Target, an SGNH/GDSL hydrolase family protein from Enterobacterales: MIISLGTNDFVQYGSDEWLKYYSLVFQFIAEIQSENPLATIVWISPPHLKNPEHERYLIHTRHIIKHSAMLLNIHYLDINQPHILGTQWQSVIHNETVRTDDGIHITRKGGVRVIREVVKILNGQD

Starting design, a 65-residue minibinder: RTIQYFKHKNYDDGITLKVDPENGKAFLKFKNTKKDALISGTYRFDSDDELTFIYDDYEGEFVRE

The predicted pose of the binder on its target:
Amino acid sequence: MIISLGTNDFVQYGSDEWLKYYSLVFQFIAEIQSENPLATIVWISPPHLKNPEHERYLIHTRHIIKHSAMLLNIHYLDINQPHILGTQWQSVIHNETVRTDDGIHITRKGGVRVIREVVKILNGQD
Amino acid sequence: RTIQYFKHKNYDDGITLKVDPENGKAFLKFKNTKKDALISGTYRFDSDDELTFIYDDYEGEFVRE
């Protein structure tokens, strides 16, 4: 199962709303595992966004997702790596356009990079 | 000394705290899951029935169940 959620979940760190979001992420994963105990689950990290205000919130969103994935023993794929979408928002990597002009979406070529990494994870489970 | 249970003061479902006074630790538990969150932090009592749970930058008020 592949999850690509959280890109527009902007919660204030250290707040009660942050704690509630953490609980929802954890319960979501646990419910999937309860209904599908043998499923391989991969949560794809929210990509970097061009808007620095949104990016500041997403740092904490990624932390919640990553930590919940670790605690529940599912795969967390960080797509913000140099060989995928880069360690910061950038539109072009190795002469390929990987992000759209809106500073949010991933192009088809960016998507191929992400899917290639997902396939590596799924094949490693076999 | 026994394990004590607290619930979030303002949210009425889904989030409880398991307090182990012998070890000075508190663990978050999310309601209706098969697994504990195992998110651990410290705490301070504000009264006999109220405590503040502390995890990194988060501080939240919990009341005895």
């Amino acid at each position: 199962m592949i999850i690509s959620l959280g890109t527009n979940d902007f919660v204030q760190y250290g707040s009660d709303e942050w704690l509630k979001y953490y609980s929802l992420v954890f319960q979501f994963i646990a419910e999937i595992q309860s209904e599908n105990p043998l499923a391989t689950i991969v949560w794809i990290s929210p990509p970097h966004l061009k808007n620095p205000e949104h990016e500041r919130y997403l740092i904490h969103t990624r932390h919640i997702i990553k930590h919940s994935a670790m605690l529940l023993n599912i795969h967390y794929l960080d797509i913000n790596q140099p060989h995928i979408l880069g360690t910061q928002w950038q539109s072009v990597i190795h002469n390929e356009t990987v992000r759209t002009d809106d500073g949010i979406h991933i192009t088809r070529k960016g998507g191929v990079r992400v899917i290639r990494e997902v396939v590596k994870i799924l094949n490693g489970q076999d | 000394r026994t394990i004590q249970y607290f619930k979030h003061k303002n949210y009425d479902d889904g989030i409880t705290l398991k307090v182990d006074p012998e070890n000075g630790k508190a663990f978050l538990k999310f309601k209706n899951t098969k697994k504990d969150a195992l998110i651990s932090g410290t705490y301070r009592f504000d009264s006999d029935d109220e405590l503040t749970f502390i995890y990194d930058d988060y501080e939240g008020e919990f009341v005895r169940e």

The site is mostly helical. One target stretch presents Asp16, Trp18, Leu19, Lys20, Tyr22, Ser23 and Phe26, with Tyr13 in the preceding loop and His63, His67, Leu71 and Leu72 nearby. The binder meets this surface with strand residues such as Phe30 and Tyr58 and with several loops. Every structure and outcome here is a computer prediction, not a measurement.

Swap in Lys34→Glu and the binder is predicted to bind much like the starting design, our first running best. This loop lysine hydrogen-bonds to the target's Ser34, while glutamate finds no lasting partner. That bond seems to be worth little.

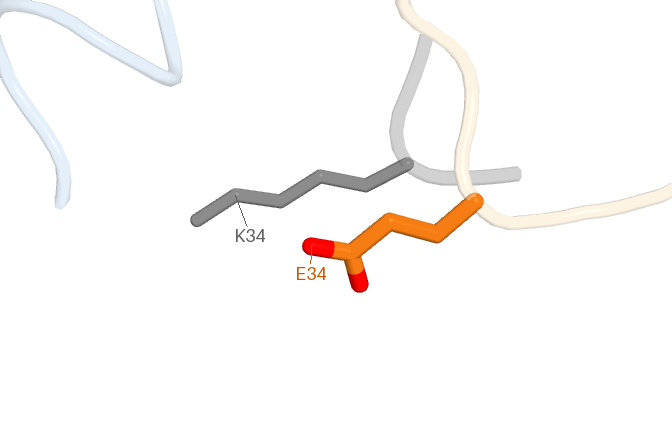
Lys34→Glu, with the old binder overlaid on the new pose and the old side chain gray, the new orange, and no target residue (blue in close-ups) near enough to draw. Each close-up shows one of several predicted models, with close polar atoms joined by dashes; the text goes by what most predictions agree on, which may be fewer bonds.

Once Glu59→Asn is made, the binder should grip the target about as tightly as the running best does. Both side chains, on strand 6, only graze the target's Gly14, so the charge probably has little to do there.

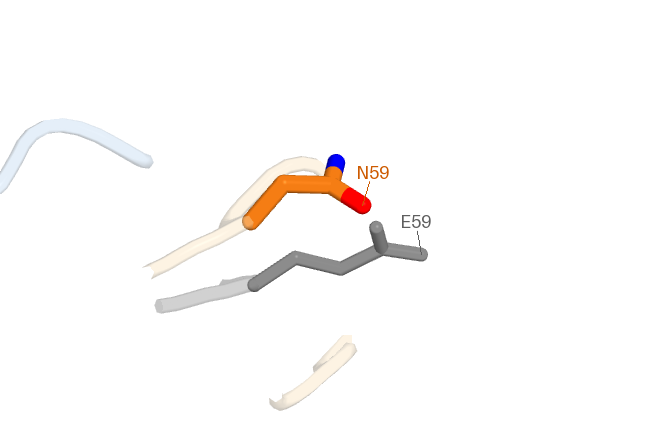
Glu59→Asn, with no target residue close enough to show.

The next mutant carries His8→Arg + Ile39→Glu, and the prediction is no net effect on binding. On strand 1, arginine replaces a hydrogen bond to the target's Asp16 with a salt bridge and reaches its Leu19. On strand 4, glutamate gives up isoleucine's contact with the target's Tyr22. A gain and a loss may cancel, or both may be minor.

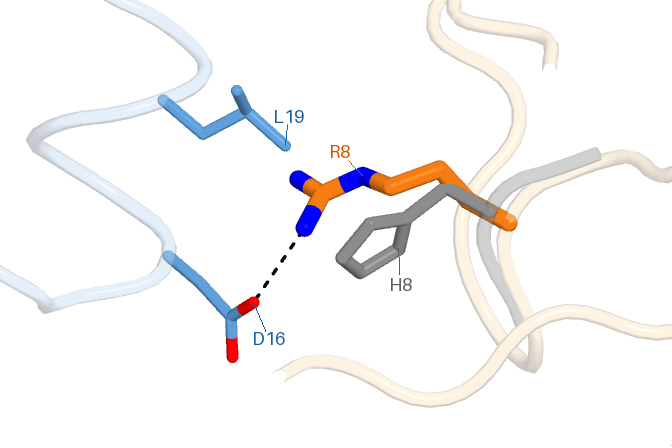
His8→Arg beside the target's Asp16 and Leu19.

If Lys34→Leu + Ala37→Met is tested, it should come out level with the running best. These loop positions lose their contacts with the target's Ser34 and Phe26, respectively, and neither new side chain settles against anything. Hydrophobic bulk is unlikely to help unless it finds a surface to cover.

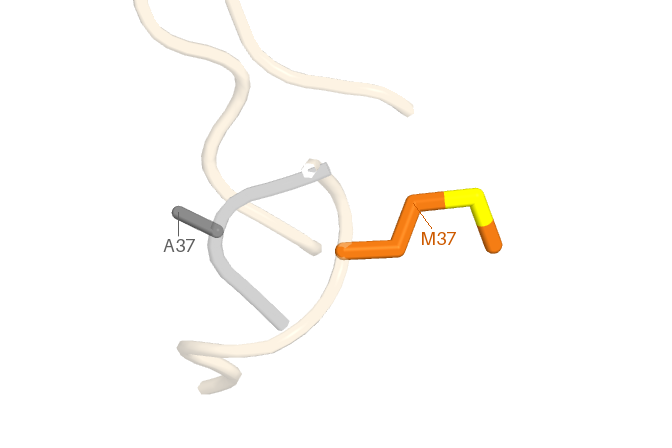
Ala37→Met, with the old binder overlaid on the new pose and no target residue in range.

With Asp56→Glu + Asp57→Ala adopted, the binder is predicted to bind more tightly. In this loop, glutamate keeps aspartate's hydrogen bond to the target's Tyr13 and, being one carbon longer, also bonds to its His63. Alanine still rests against that tyrosine, with the charge removed. Either change could be responsible, and both enter the running best.

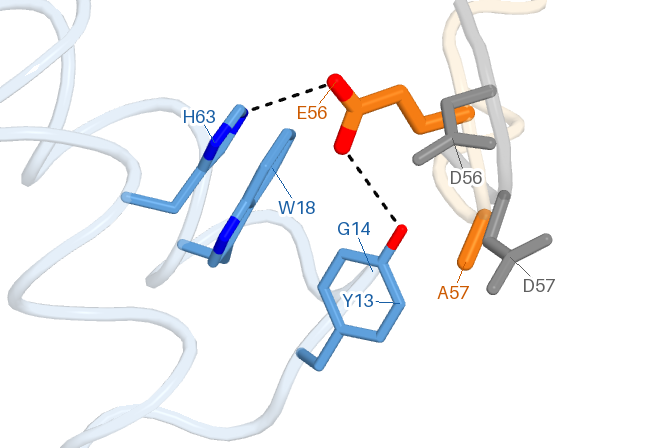
Asp56→Glu + Asp57→Ala among the target's Tyr13, Gly14, Trp18 and His63.

Thr33→Ser + Glu59→Leu leaves the modelled hold on the target looser than the running best's. Loop position 33 still touches the target's Phe26, and position 59 still only skims its Gly14, so the contacts do not explain the decline. Losing threonine's methyl group or leaving a leucine exposed might contribute.

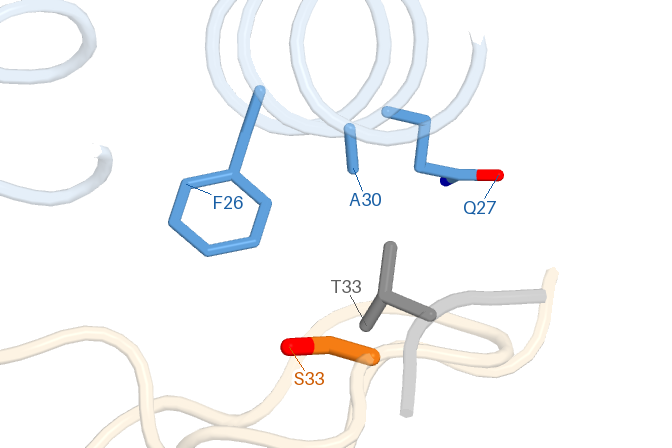
Thr33→Ser near the target's Phe26, Gln27 and Ala30.

Swap in Lys34→Pro and the design ends up a stronger predicted binder. The lysine has no stable contact in the running best, whereas proline sits against the target's Leu72. The binder's Ala37 also reaches that leucine, and its Phe30 and Ile39 gain the target's Leu19 and Phe26, though its Ile15 leaves the target's Ser23. Since neither glutamate nor leucine brought a gain here, proline's ring may work by shaping the loop. This mutant becomes the running best.

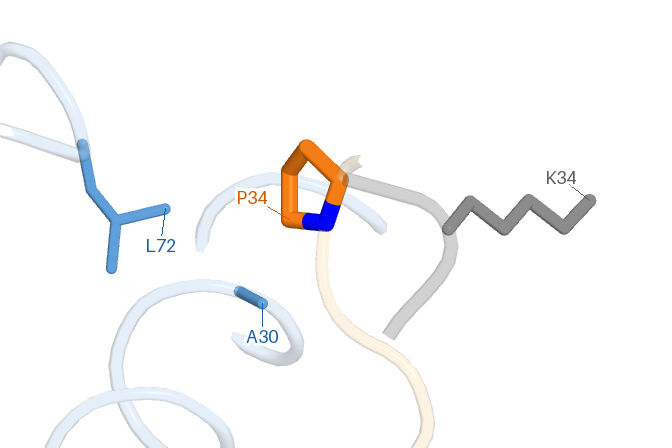
Lys34→Pro with the target's Ala30 and Leu72.

Once Tyr11→Leu is made, the expected grip is about as tight as the running best's. The loop tyrosine lies against the target's Asp16 and Lys20, and leucine keeps only the first. The binder's Asp13 picks up that lysine in a salt bridge, perhaps compensating.

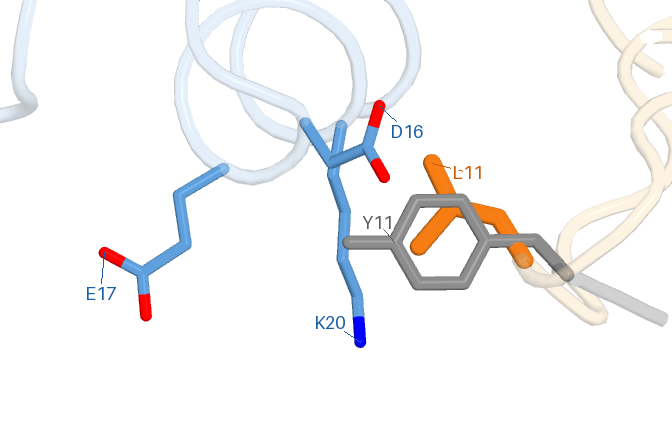
Tyr11→Leu near the target's Asp16, Glu17 and Lys20.

The binder is next changed by Ile15→Leu + Ala37→Ser, and severe impairment is predicted. On strand 2, isoleucine nestles against the target's Leu19, which leucine merely brushes. Serine keeps alanine's contact with the target's Phe26 but loses its Leu72, and the binder's Phe30, Thr33 and Ile39 also shed contacts. Altered branching or a hydroxyl in a nonpolar patch could each disturb the fit.

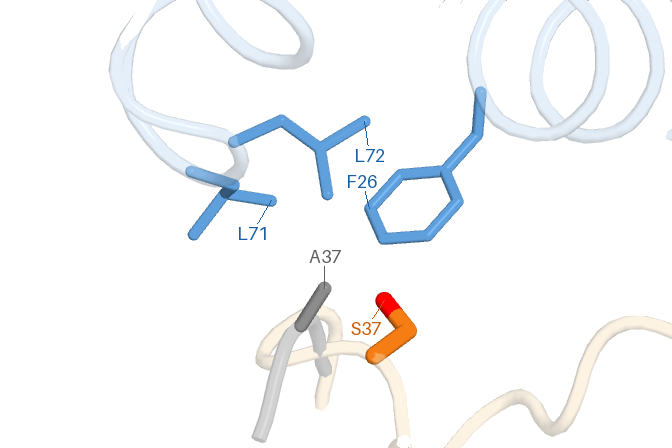
Ala37→Ser beside the target's Phe26, Leu71 and Leu72.

Leu38→Met + Glu56→Ile is expected to come out behind the running best. Loop position 38 hardly reaches the target's Leu71 with either side chain. Isoleucine touches the target's Tyr13 and His63 but cannot make glutamate's hydrogen bonds to them. That seems the likelier cost, despite new bonds from the binder's Tyr11 and Tyr55.

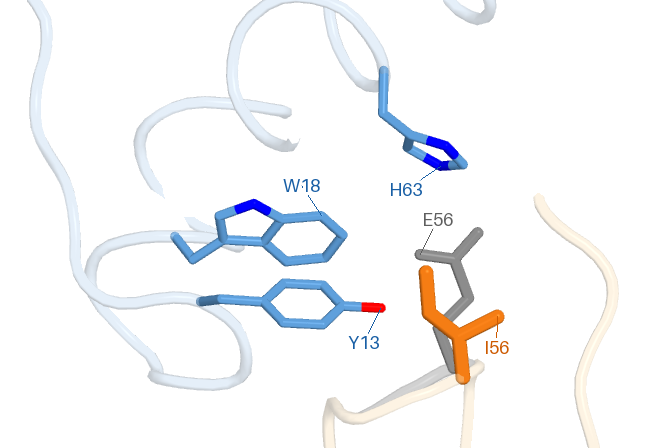
Glu56→Ile with the target's Tyr13, Trp18 and His63.

With Asp13→Trp + Tyr58→Lys in place, the binder is predicted to bind as before. Tyrosine on strand 6 covers the target's Gly14, Ser15, Asp16, Trp18 and Leu19 and hydrogen-bonds to the aspartate, while lysine touches only its Tyr13 and Trp18. Loop position 13, however, goes from grazing the target's Lys20 to spreading across its Asp16, Leu19 and Lys20. The tryptophan may be making up for the lost tyrosine.

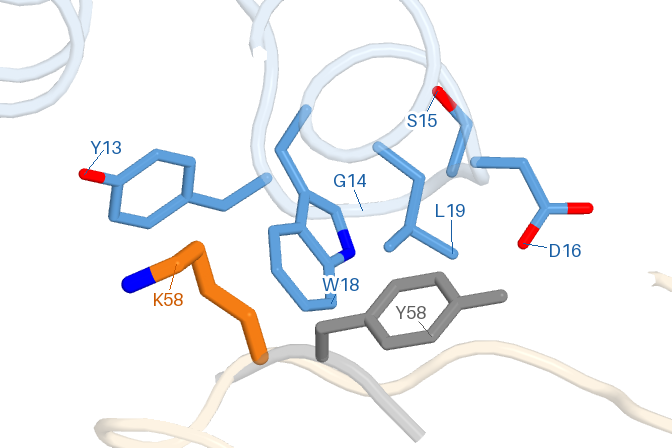
Tyr58→Lys beside the target's stretch from Tyr13 to Asp16, with Trp18 and Leu19.

Thr33→Met + Glu56→Phe loosens the predicted hold relative to the running best. Methionine retains the target's Phe26 but not its Gln27. Phenylalanine leans on the target's His63, without glutamate's hydrogen bonds to that residue and Tyr13. This echoes the isoleucine mutant and suggests that position 56 needs a polar tip, although neither replacement is tested alone.

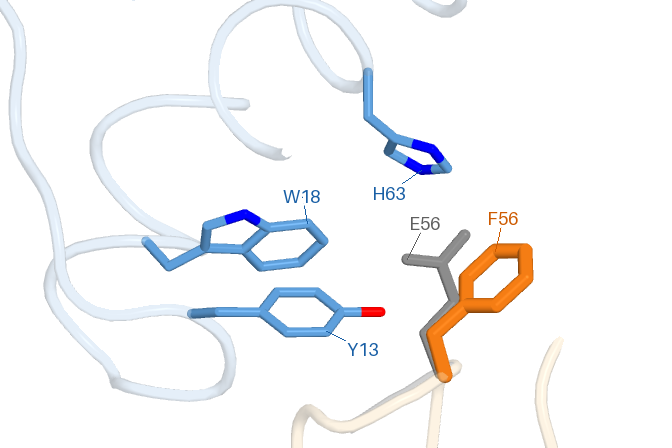
Glu56→Phe near the target's Tyr13, Trp18 and His63.

Swap in Tyr11→Lys + Glu59→Pro and the design ends up a far weaker predicted binder. It cannot be placed reliably on the target, so there are no new contacts to interpret. Lysine might be repelled by the target's Lys20, which the tyrosine touched, or proline, lacking a backbone NH, might disrupt strand 6.

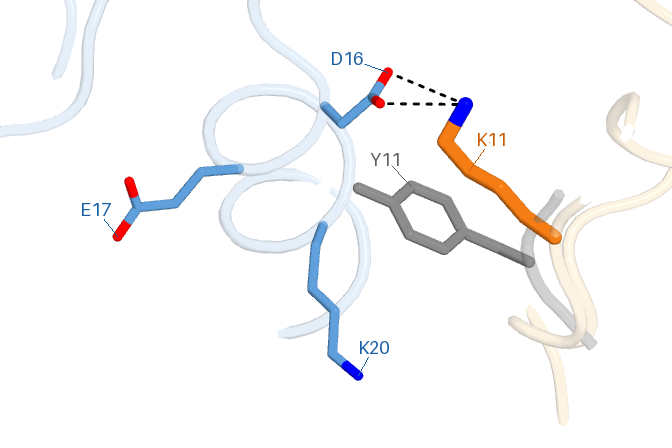
Tyr11→Lys with the target's Asp16, Glu17 and Lys20.

Once Phe30→Trp is made, the binder is expected to grip far more loosely than the running best. On strand 3, phenylalanine fits among the target's Leu19, Tyr22, Ser23 and Phe26, and tryptophan keeps only the last two. The binder's Thr33 also comes away from the target's Phe26 and Gln27, and its Ala37 from the target's Leu72. The larger ring appears too bulky, levering the neighboring loop off the surface.

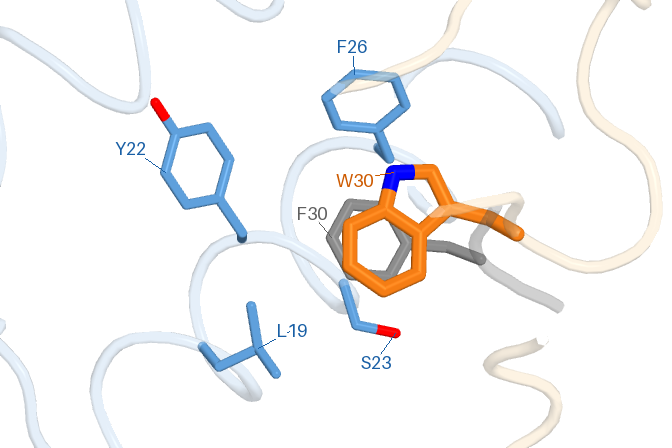
Phe30→Trp among the target's Leu19, Tyr22, Ser23 and Phe26.

The binder is changed by Asn10→Lys + Tyr55→Phe, and the prediction is enhanced binding. The loop asparagine has no regular partner, but lysine lies along the target's Asp16 and forms a salt bridge with its Glu17. On strand 5, phenylalanine keeps tyrosine's contacts with the target's Trp18 and Tyr22 while giving up a hydrogen bond to its His67. The binder's Asp13 also pairs with the target's Lys20. Charge pairing is a plausible cause, though the two mutations are not separated. Both join the running best.

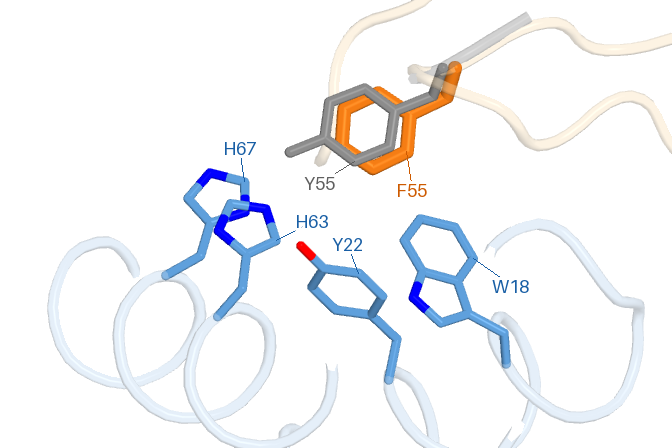
Tyr55→Phe with the target's Trp18, Tyr22, His63 and His67.

If Lys31→Gln is tested, it should fall behind the running best. Both side chains at this loop position only brush the target's Gln27. Elsewhere the binder's Asp13 loses its close fit against the target's Lys20, but the contacts offer no clear explanation.

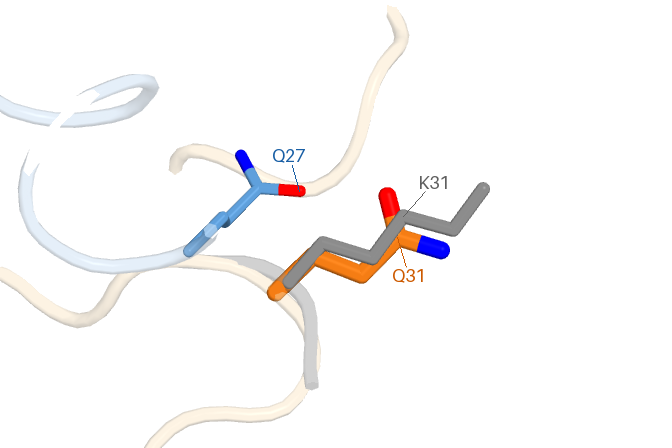
Lys31→Gln beside the target's Gln27.

The best design overall carries Asn10→Lys + Lys34→Pro + Tyr55→Phe + Asp56→Glu + Asp57→Ala. It is predicted to bind far better than the start, with a confidently modelled interface.

Its sequence is: RTIQYFKHKKYDDGITLKVDPENGKAFLKFKNTPKDALISGTYRFDSDDELTFIFEAYEGEFVRE

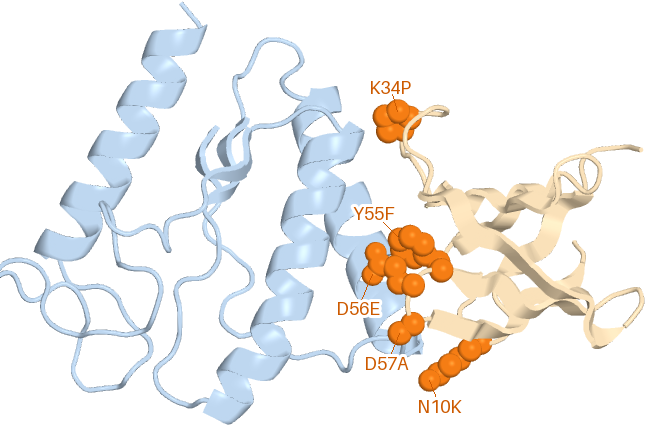
The final complex, with the target pale blue, the binder pale orange and the side chains that differ from the start as orange spheres.

Against this target, the predictions favor a closely fitted nonpolar center. The binder's Phe30 lies against the target's Tyr22, Ser23 and Phe26, supported by Ile15, Leu28 and Ile39 on the binder's strands. Aromatic rings at binder positions 55 and 58 cover the target's Trp18. In the binder's loop, Thr33 meets the target's Phe26, while a rigid Pro34 and a small Ala37 meet its Leu72.

Around that center, the predictions favor matched polar groups: glutamate at binder position 56 for the target's Tyr13 and His63, with alanine beside it at 57, lysine at 10 for the target's Glu17, and aspartate at 13 for its Lys20. The binder's His8 and Tyr58 supply hydrogen bonds to the target's Asp16.

The clearest things to avoid in the binder are tryptophan at 30 and glutamine at 31, each unfavorable alone. Evidence from paired mutations also argues against nonpolar residues at 56, replacing Thr33, and the combinations Ile15→Leu + Ala37→Ser and Tyr11→Lys + Glu59→Pro.